Interviewer: A methionine on one helix of the target, an MGMT family protein from Thermoprotei, offers a binder both a greasy side chain and a backbone hydrogen-bond partner.

The target sequence is: MARRSIGAEAIEEAVYILLMLIPLGRVTTYSSLARTLGISPRTVGRILSRNRNIVVIPCHRVVMRDGRIGGYTPGGVGIKKRLLELEGVRFRGDRVDPGCVIDIAEMLGVGRRSRAPNI

The starting minibinder, 71 residues long, is: MSSREERRKQFEKDKEEYKEISQKVIEVIRRMKKNGDGDLEELKRLIKELKEKLKKFKRSLFAVLEEEESD

Computed backbone of the complex, before any changes:
Amino acid sequence: MARRSIGAEAIEEAVYILLMLIPLGRVTTYSSLARTLGISPRTVGRILSRNRNIVVIPCHRVVMRDGRIGGYTPGGVGIKKRLLELEGVRFRGDRVDPGCVIDIAEMLGVGRRSRAPNI
Amino acid sequence: MSSREERRKQFEKDKEEYKEISQKVIEVIRRMKKNGDGDLEELKRLIKELKEKLKKFKRSLFAVLEEEESD
């Protein structure tokens, strides 16, 4: 298998660190991560799908823009919802309460654009 | 103390420790951005602690989750 470049490894680590910094009771979106790091939402999705360390890397804290919790989370959607609920995330049906969604740029106190490419 | 009570106490402790280190990391990042420089060694040390606290929190979270599943 091809080895990752040093730049690609650094981007992956940045994604993981940002995930670890999402406050408990909050989630973020693929597009928010993408904007913060200057990469595409599809690249974020690929990085999260390769995450095999679900004990350490909280990839379950990434949801779709409309609050749906599908995506790449080891253990499936049911486990993802339960983990989020135990962390204090509120749901409206099968969607995360919009008040629980945080933008990473706002979390870090950096400027942000109002929109990013949808994923 | 029962094992259920011990798991719940551990969960709350681990939760608070994780919250504390997360806030420290965010504040360090904000200071570095505001001042235009940074102590990368401090940030690396805090991220290592963040990873340790997150591991502990997730173990206690999963223990609570299993408790709810088994009733």

How do they meet?

Designer: Two binder helices lie across that methionine, Met20, and nearby hydrophobic target residues. Every complex here is a model and every binding outcome a prediction drawn from it, with nothing measured.

Interviewer: What do the binder mutations Y18W, L50A and K51R do?

Designer: Computed binding goes down. In the starting binder, Tyr18 hydrogen-bonds to the target's Arg61 and Met20 backbone, Leu50 rests on target Met20 and Leu21, and Lys51 pairs with target Glu13. Losing the hydroxyl or the leucine's bulk could matter, but the variant has no reliable placement to confirm either.

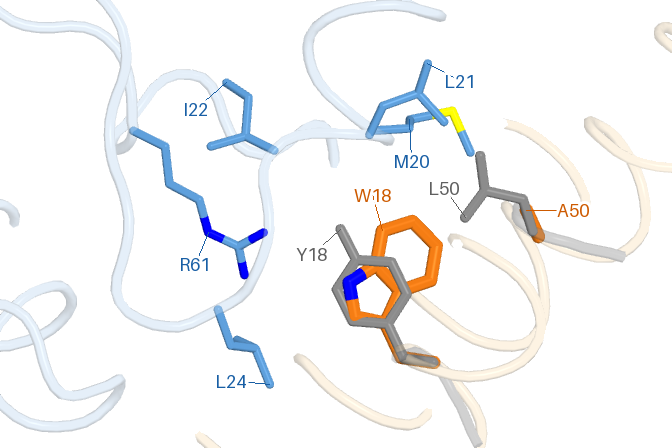
Y18W and L50A, with old side chains gray and new ones orange, near target Met20, Leu21 and Arg61 in blue. These views use one predicted model apiece and draw its polar contacts as dashes; the text counts only contacts that most of the models share.

Interviewer: And Y18H with K44L?

Designer: That is a predicted loss. Binder Lys44 has no consistent target contact, so the shorter reach of histidine at 18 may contribute, though the mutations aren't separated and the new contacts are uncertain.

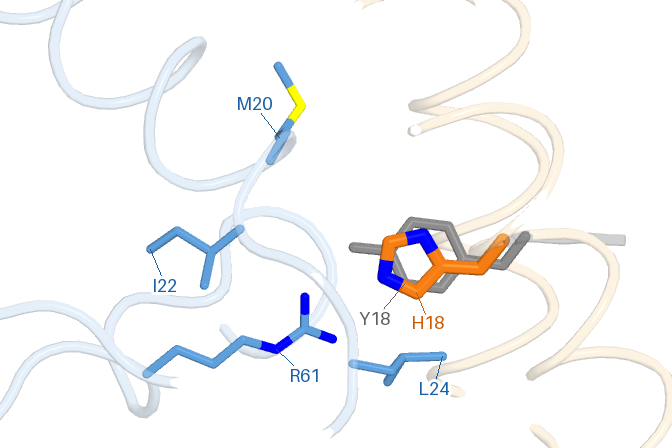
Y18H beside target Met20, Leu24 and Arg61.

Interviewer: What about F57H, K58L and L65V, on the second helix?

Designer: Predicted binding is stronger, and this becomes the working design. His57 keeps the phenylalanine's contacts with target Leu24 and Glu87 and adds a hydrogen bond to Glu87. Leu58 gives up the lysine's bond to the target's Ile54 backbone but extends its packing from Val55 to Val56 and Pro58. Val65 touches target Ile79 and Leu83 instead of Arg82 and Leu86.

Elsewhere, binder Phe11 meets target Leu86, binder Ile47 leaves target Ile17, and binder Arg8 approaches target Arg82. Giving the glutamate a polar partner and the greasy loop a leucine plausibly helps, but credit belongs to the set.

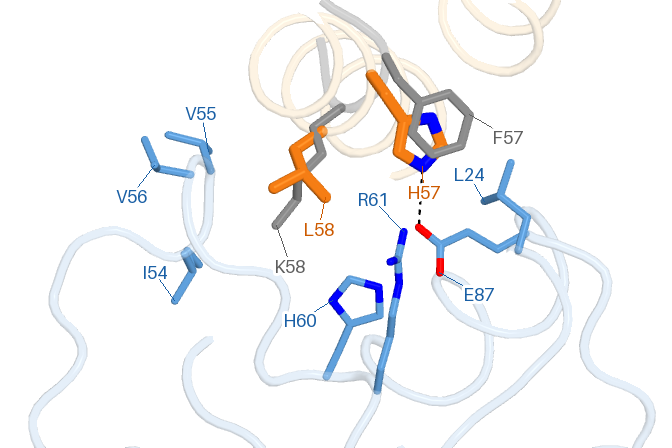
K58L and F57H with target Leu24, Val55, Val56 and Glu87.

Interviewer: How does H57E with V64A compare?

Designer: Computed binding drops sharply. Glutamate would face target Glu87 with a like charge where histidine offers a hydrogen bond, and alanine trims binder Val64, which leans on target Leu86. Both explanations are inferences, since the variant's position is unresolved.

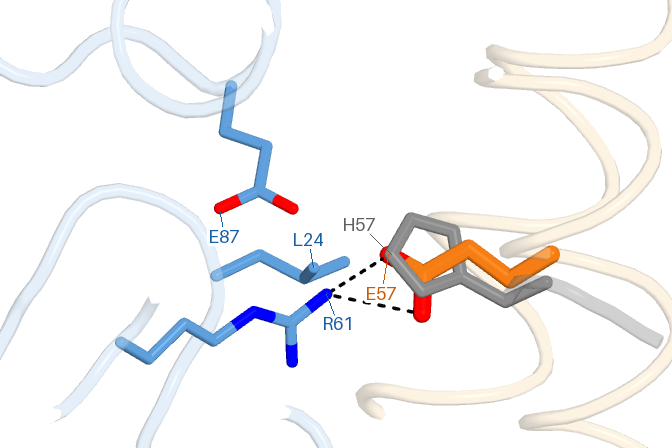
H57E near target Leu24, Arg61 and Glu87.

Interviewer: What comes of F11Y, V65Y and E68Q?

Designer: A large predicted loss, with no dependable complex. Tyrosine at 65 may crowd target Ile79 and Leu83, tyrosine at 11 brings a hydroxyl toward target Leu86, and neutral glutamine cannot keep binder Glu68's salt bridge to target Arg82.

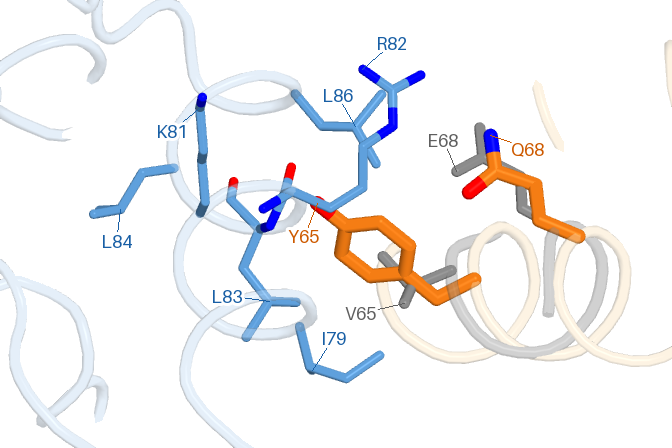
V65Y and E68Q, laid onto the earlier design's pose, with target Ile79, Arg82 and Leu83.

Interviewer: Suppose the mutations are R30A and L61I?

Designer: They are computed to be strongly unfavorable. Alanine cannot make binder Arg30's hydrogen bond to the target's Met107 backbone. Binder Leu61 nestles against target Leu83, Leu86 and Glu87, where isoleucine, branching closer to the backbone, may fit poorly.

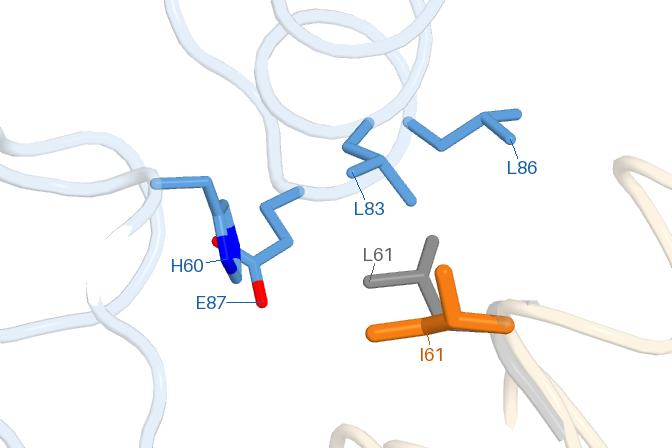
L61I, overlaid on the earlier design's pose, among target Leu83, Leu86 and Glu87.

Interviewer: And L50I with L58I?

Designer: Predicted binding is much weaker. Binder Leu50 covers target Met20 and Leu21, while Leu58 covers the target loop around Val56. Isoleucine is just as large and greasy, so shape or its lower helix preference may be responsible, though no trustworthy arrangement emerges.

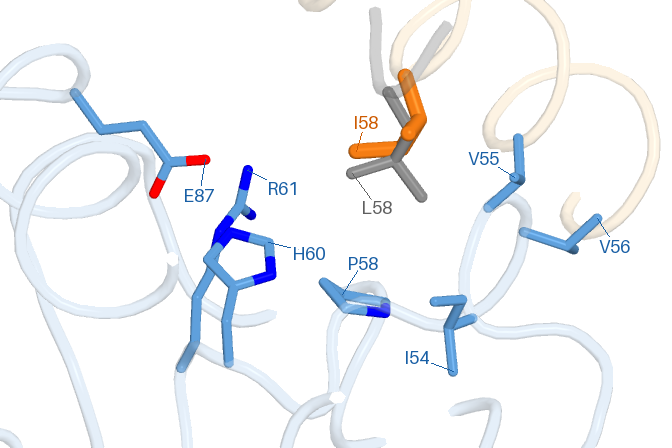
L58I at target Val55, Val56 and Pro58.

Interviewer: What happens with L58A and L61N?

Designer: Computed binding falls a long way. Alanine would reach less of that loop, and asparagine would put a polar amide against target Leu83 and Leu86. Lost hydrophobic packing is the likely cause.

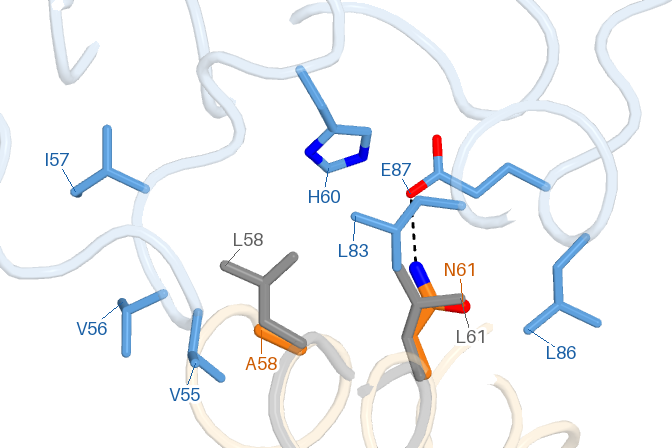
L58A and L61N with target Val55, Val56, Leu83 and Leu86.

Interviewer: How do K15N, L50K and E69H fare?

Designer: The predicted loss is large. In the working design, Lys15 touches target Leu24 and Glu69 touches target Ile79. Both contacts could suffer, and lysine at 50 would bring a charge onto target Met20 and Leu21. The model is too uncertain to apportion blame.

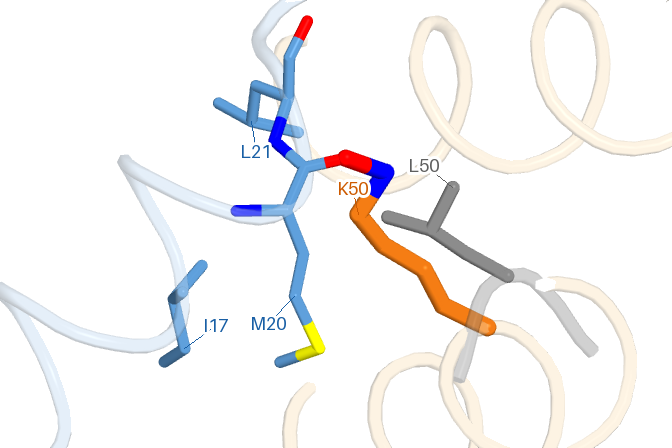
L50K near target Ile17, Met20 and Leu21.

Interviewer: What of I26Y with R59E?

Designer: That pair is computed to be very unfavorable. Binder Ile26 sits against target Leu21, where tyrosine may be too bulky. Binder Arg59 only grazes target Val55, although reversing its charge could also matter.

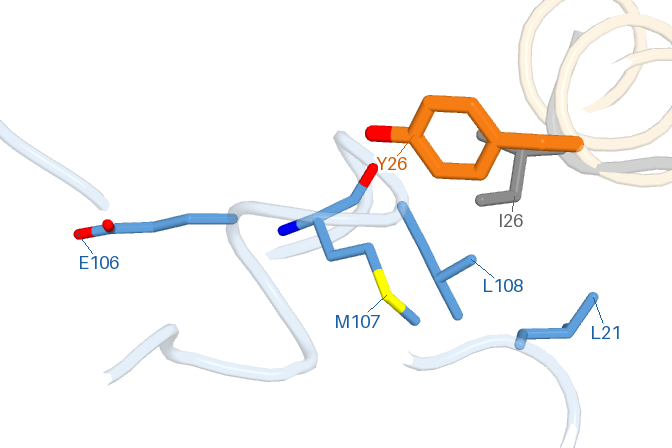
I26Y, placed on the earlier design's pose, with target Leu21, Met107 and Leu108.

Interviewer: And F11Y with K19R?

Designer: Predicted binding is far weaker. Binder Phe11 lies on target Leu86, and binder Lys19 on target Leu24. Both variants carrying F11Y lose heavily, hinting that a hydroxyl is unwelcome there, but neither isolates it or yields a clear complex.

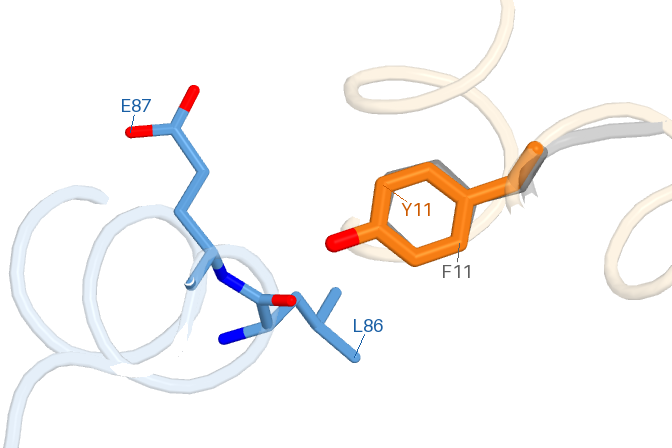
F11Y beside target Leu86 and Glu87.

Interviewer: What do I21A and R30D do?

Designer: Computed binding goes down. Binder Ile21 makes no lasting target contact. Aspartate at 30 is short and cannot donate a hydrogen bond as arginine can, so the link to the target's Met107 backbone is probably lost.

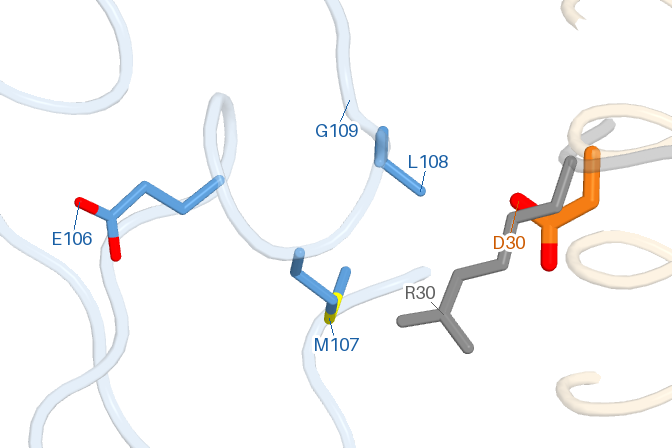
R30D near target Glu106, Met107 and Leu108.

Interviewer: How about R7I and R8L, early in the first helix?

Designer: They bring a large predicted gain and join the working design. Binder Arg8 sits close to target Arg82, so replacing it plausibly relieves repulsion between positive charges. Arg7 has no persistent target contact, and neither does Ile7 or Leu8, so new packing doesn't explain the result. Either mutation may contribute.

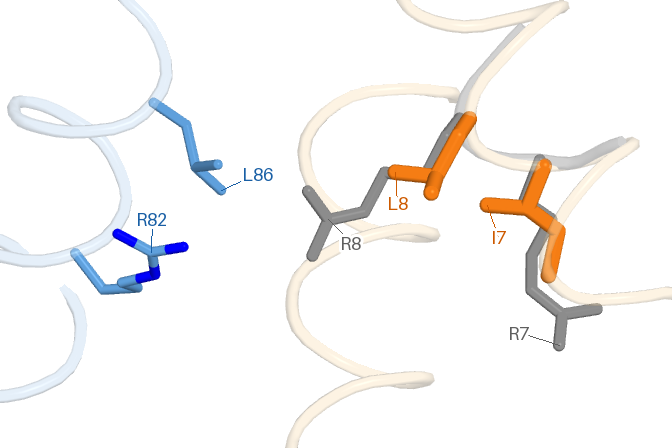
R8L and R7I with target Arg82 and Leu86.

Interviewer: What about K19R with K33L?

Designer: Computed binding goes up, and both are carried forward. Arg19 rests on target Leu24 as the lysine did, which casts more suspicion on F11Y in the earlier pairing. Leu33 keeps the contact with target Val110 but loses the lysine's packing and backbone hydrogen bond at target Gly109. Leucine suits a valine neighbor, yet these contacts don't really explain the gain.

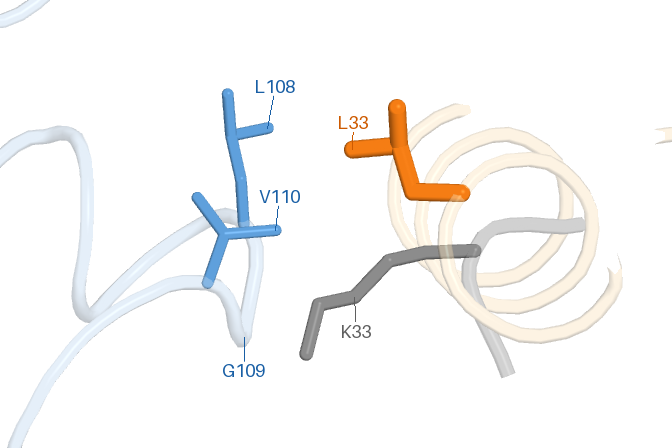
K33L beside target Leu108, Gly109 and Val110.

Interviewer: And Y18H with I26H?

Designer: Predicted binding is much weaker, with no settled placement. Binder Tyr18's hydrogen bonds are at risk, and a polar ring replaces the isoleucine against target Leu21. Either could be costly.

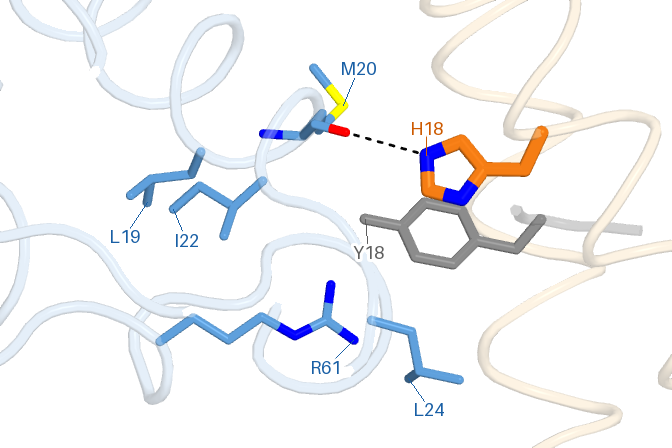
Y18H near target Met20, Leu24 and Arg61.

Interviewer: And Y18H with F62Y?

Designer: Computed binding is about unchanged, so the working design stays. His18 keeps the bond to the target's Met20 backbone and the Leu24 contact, losing Arg61 but touching Leu21. Tyr62 lies on target Ile54 and Leu83, like the phenylalanine. Among other shifts, binder Arg30 gains a bond to the target's Leu108 backbone, while binder Lys51 loses its salt bridge.

Histidine can therefore serve at 18, at least in this pairing, and the earlier losses with Y18H may owe much to its companions.

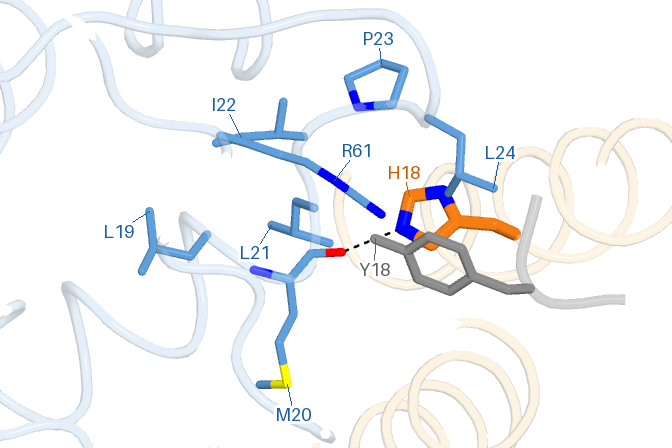
Y18H with target Met20, Leu21, Leu24 and Arg61.

Interviewer: Which design is best overall?

Designer: The one carrying R7I, R8L, K19R, K33L, F57H, K58L and L65V. Its predicted binding is far stronger than the starting design's, and its interface is confidently modeled.

Its sequence is: MSSREEILKQFEKDKEEYREISQKVIEVIRRMLKNGDGDLEELKRLIKELKEKLKKHLRSLFAVVEEEESD

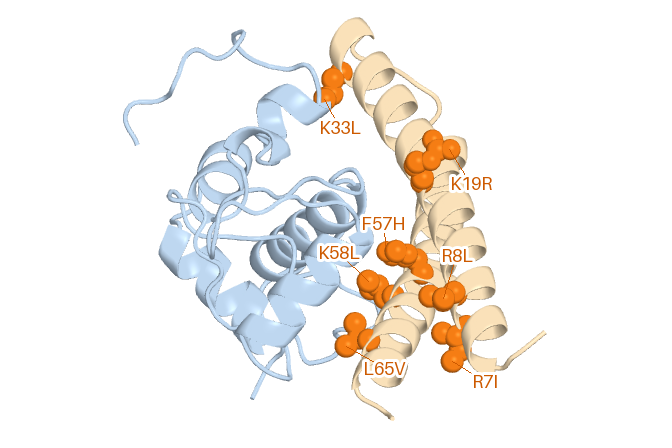
The whole final complex, with the target pale blue, the binder pale orange and side chains that differ from the start as orange spheres.

Interviewer: What does this target want from a binder?

Designer: The predictions favor a closely fitted hydrophobic core: binder Leu50 and Leu54 on target Met20, Val25 and Ile26 on target Leu21, Leu58 on the target's Val55 to Pro58 loop, and Phe11, Leu61 and Val65 along target Leu83 and Leu86.

Around that core, they favor matched polar partners: a hydrogen-bonding ring at binder position 18 for the target's Met20 backbone, Arg30 for its Met107 backbone, His57 for its Glu87, and Glu68 for its Arg82.

They disfavor like charges near target Arg82 or Glu87, smaller, polar or beta-branched replacements for binder leucines 50, 58 and 61, and tyrosine at binder positions 11, 26 or 65. Because every variant combines mutations, each preference at a single position remains an inference.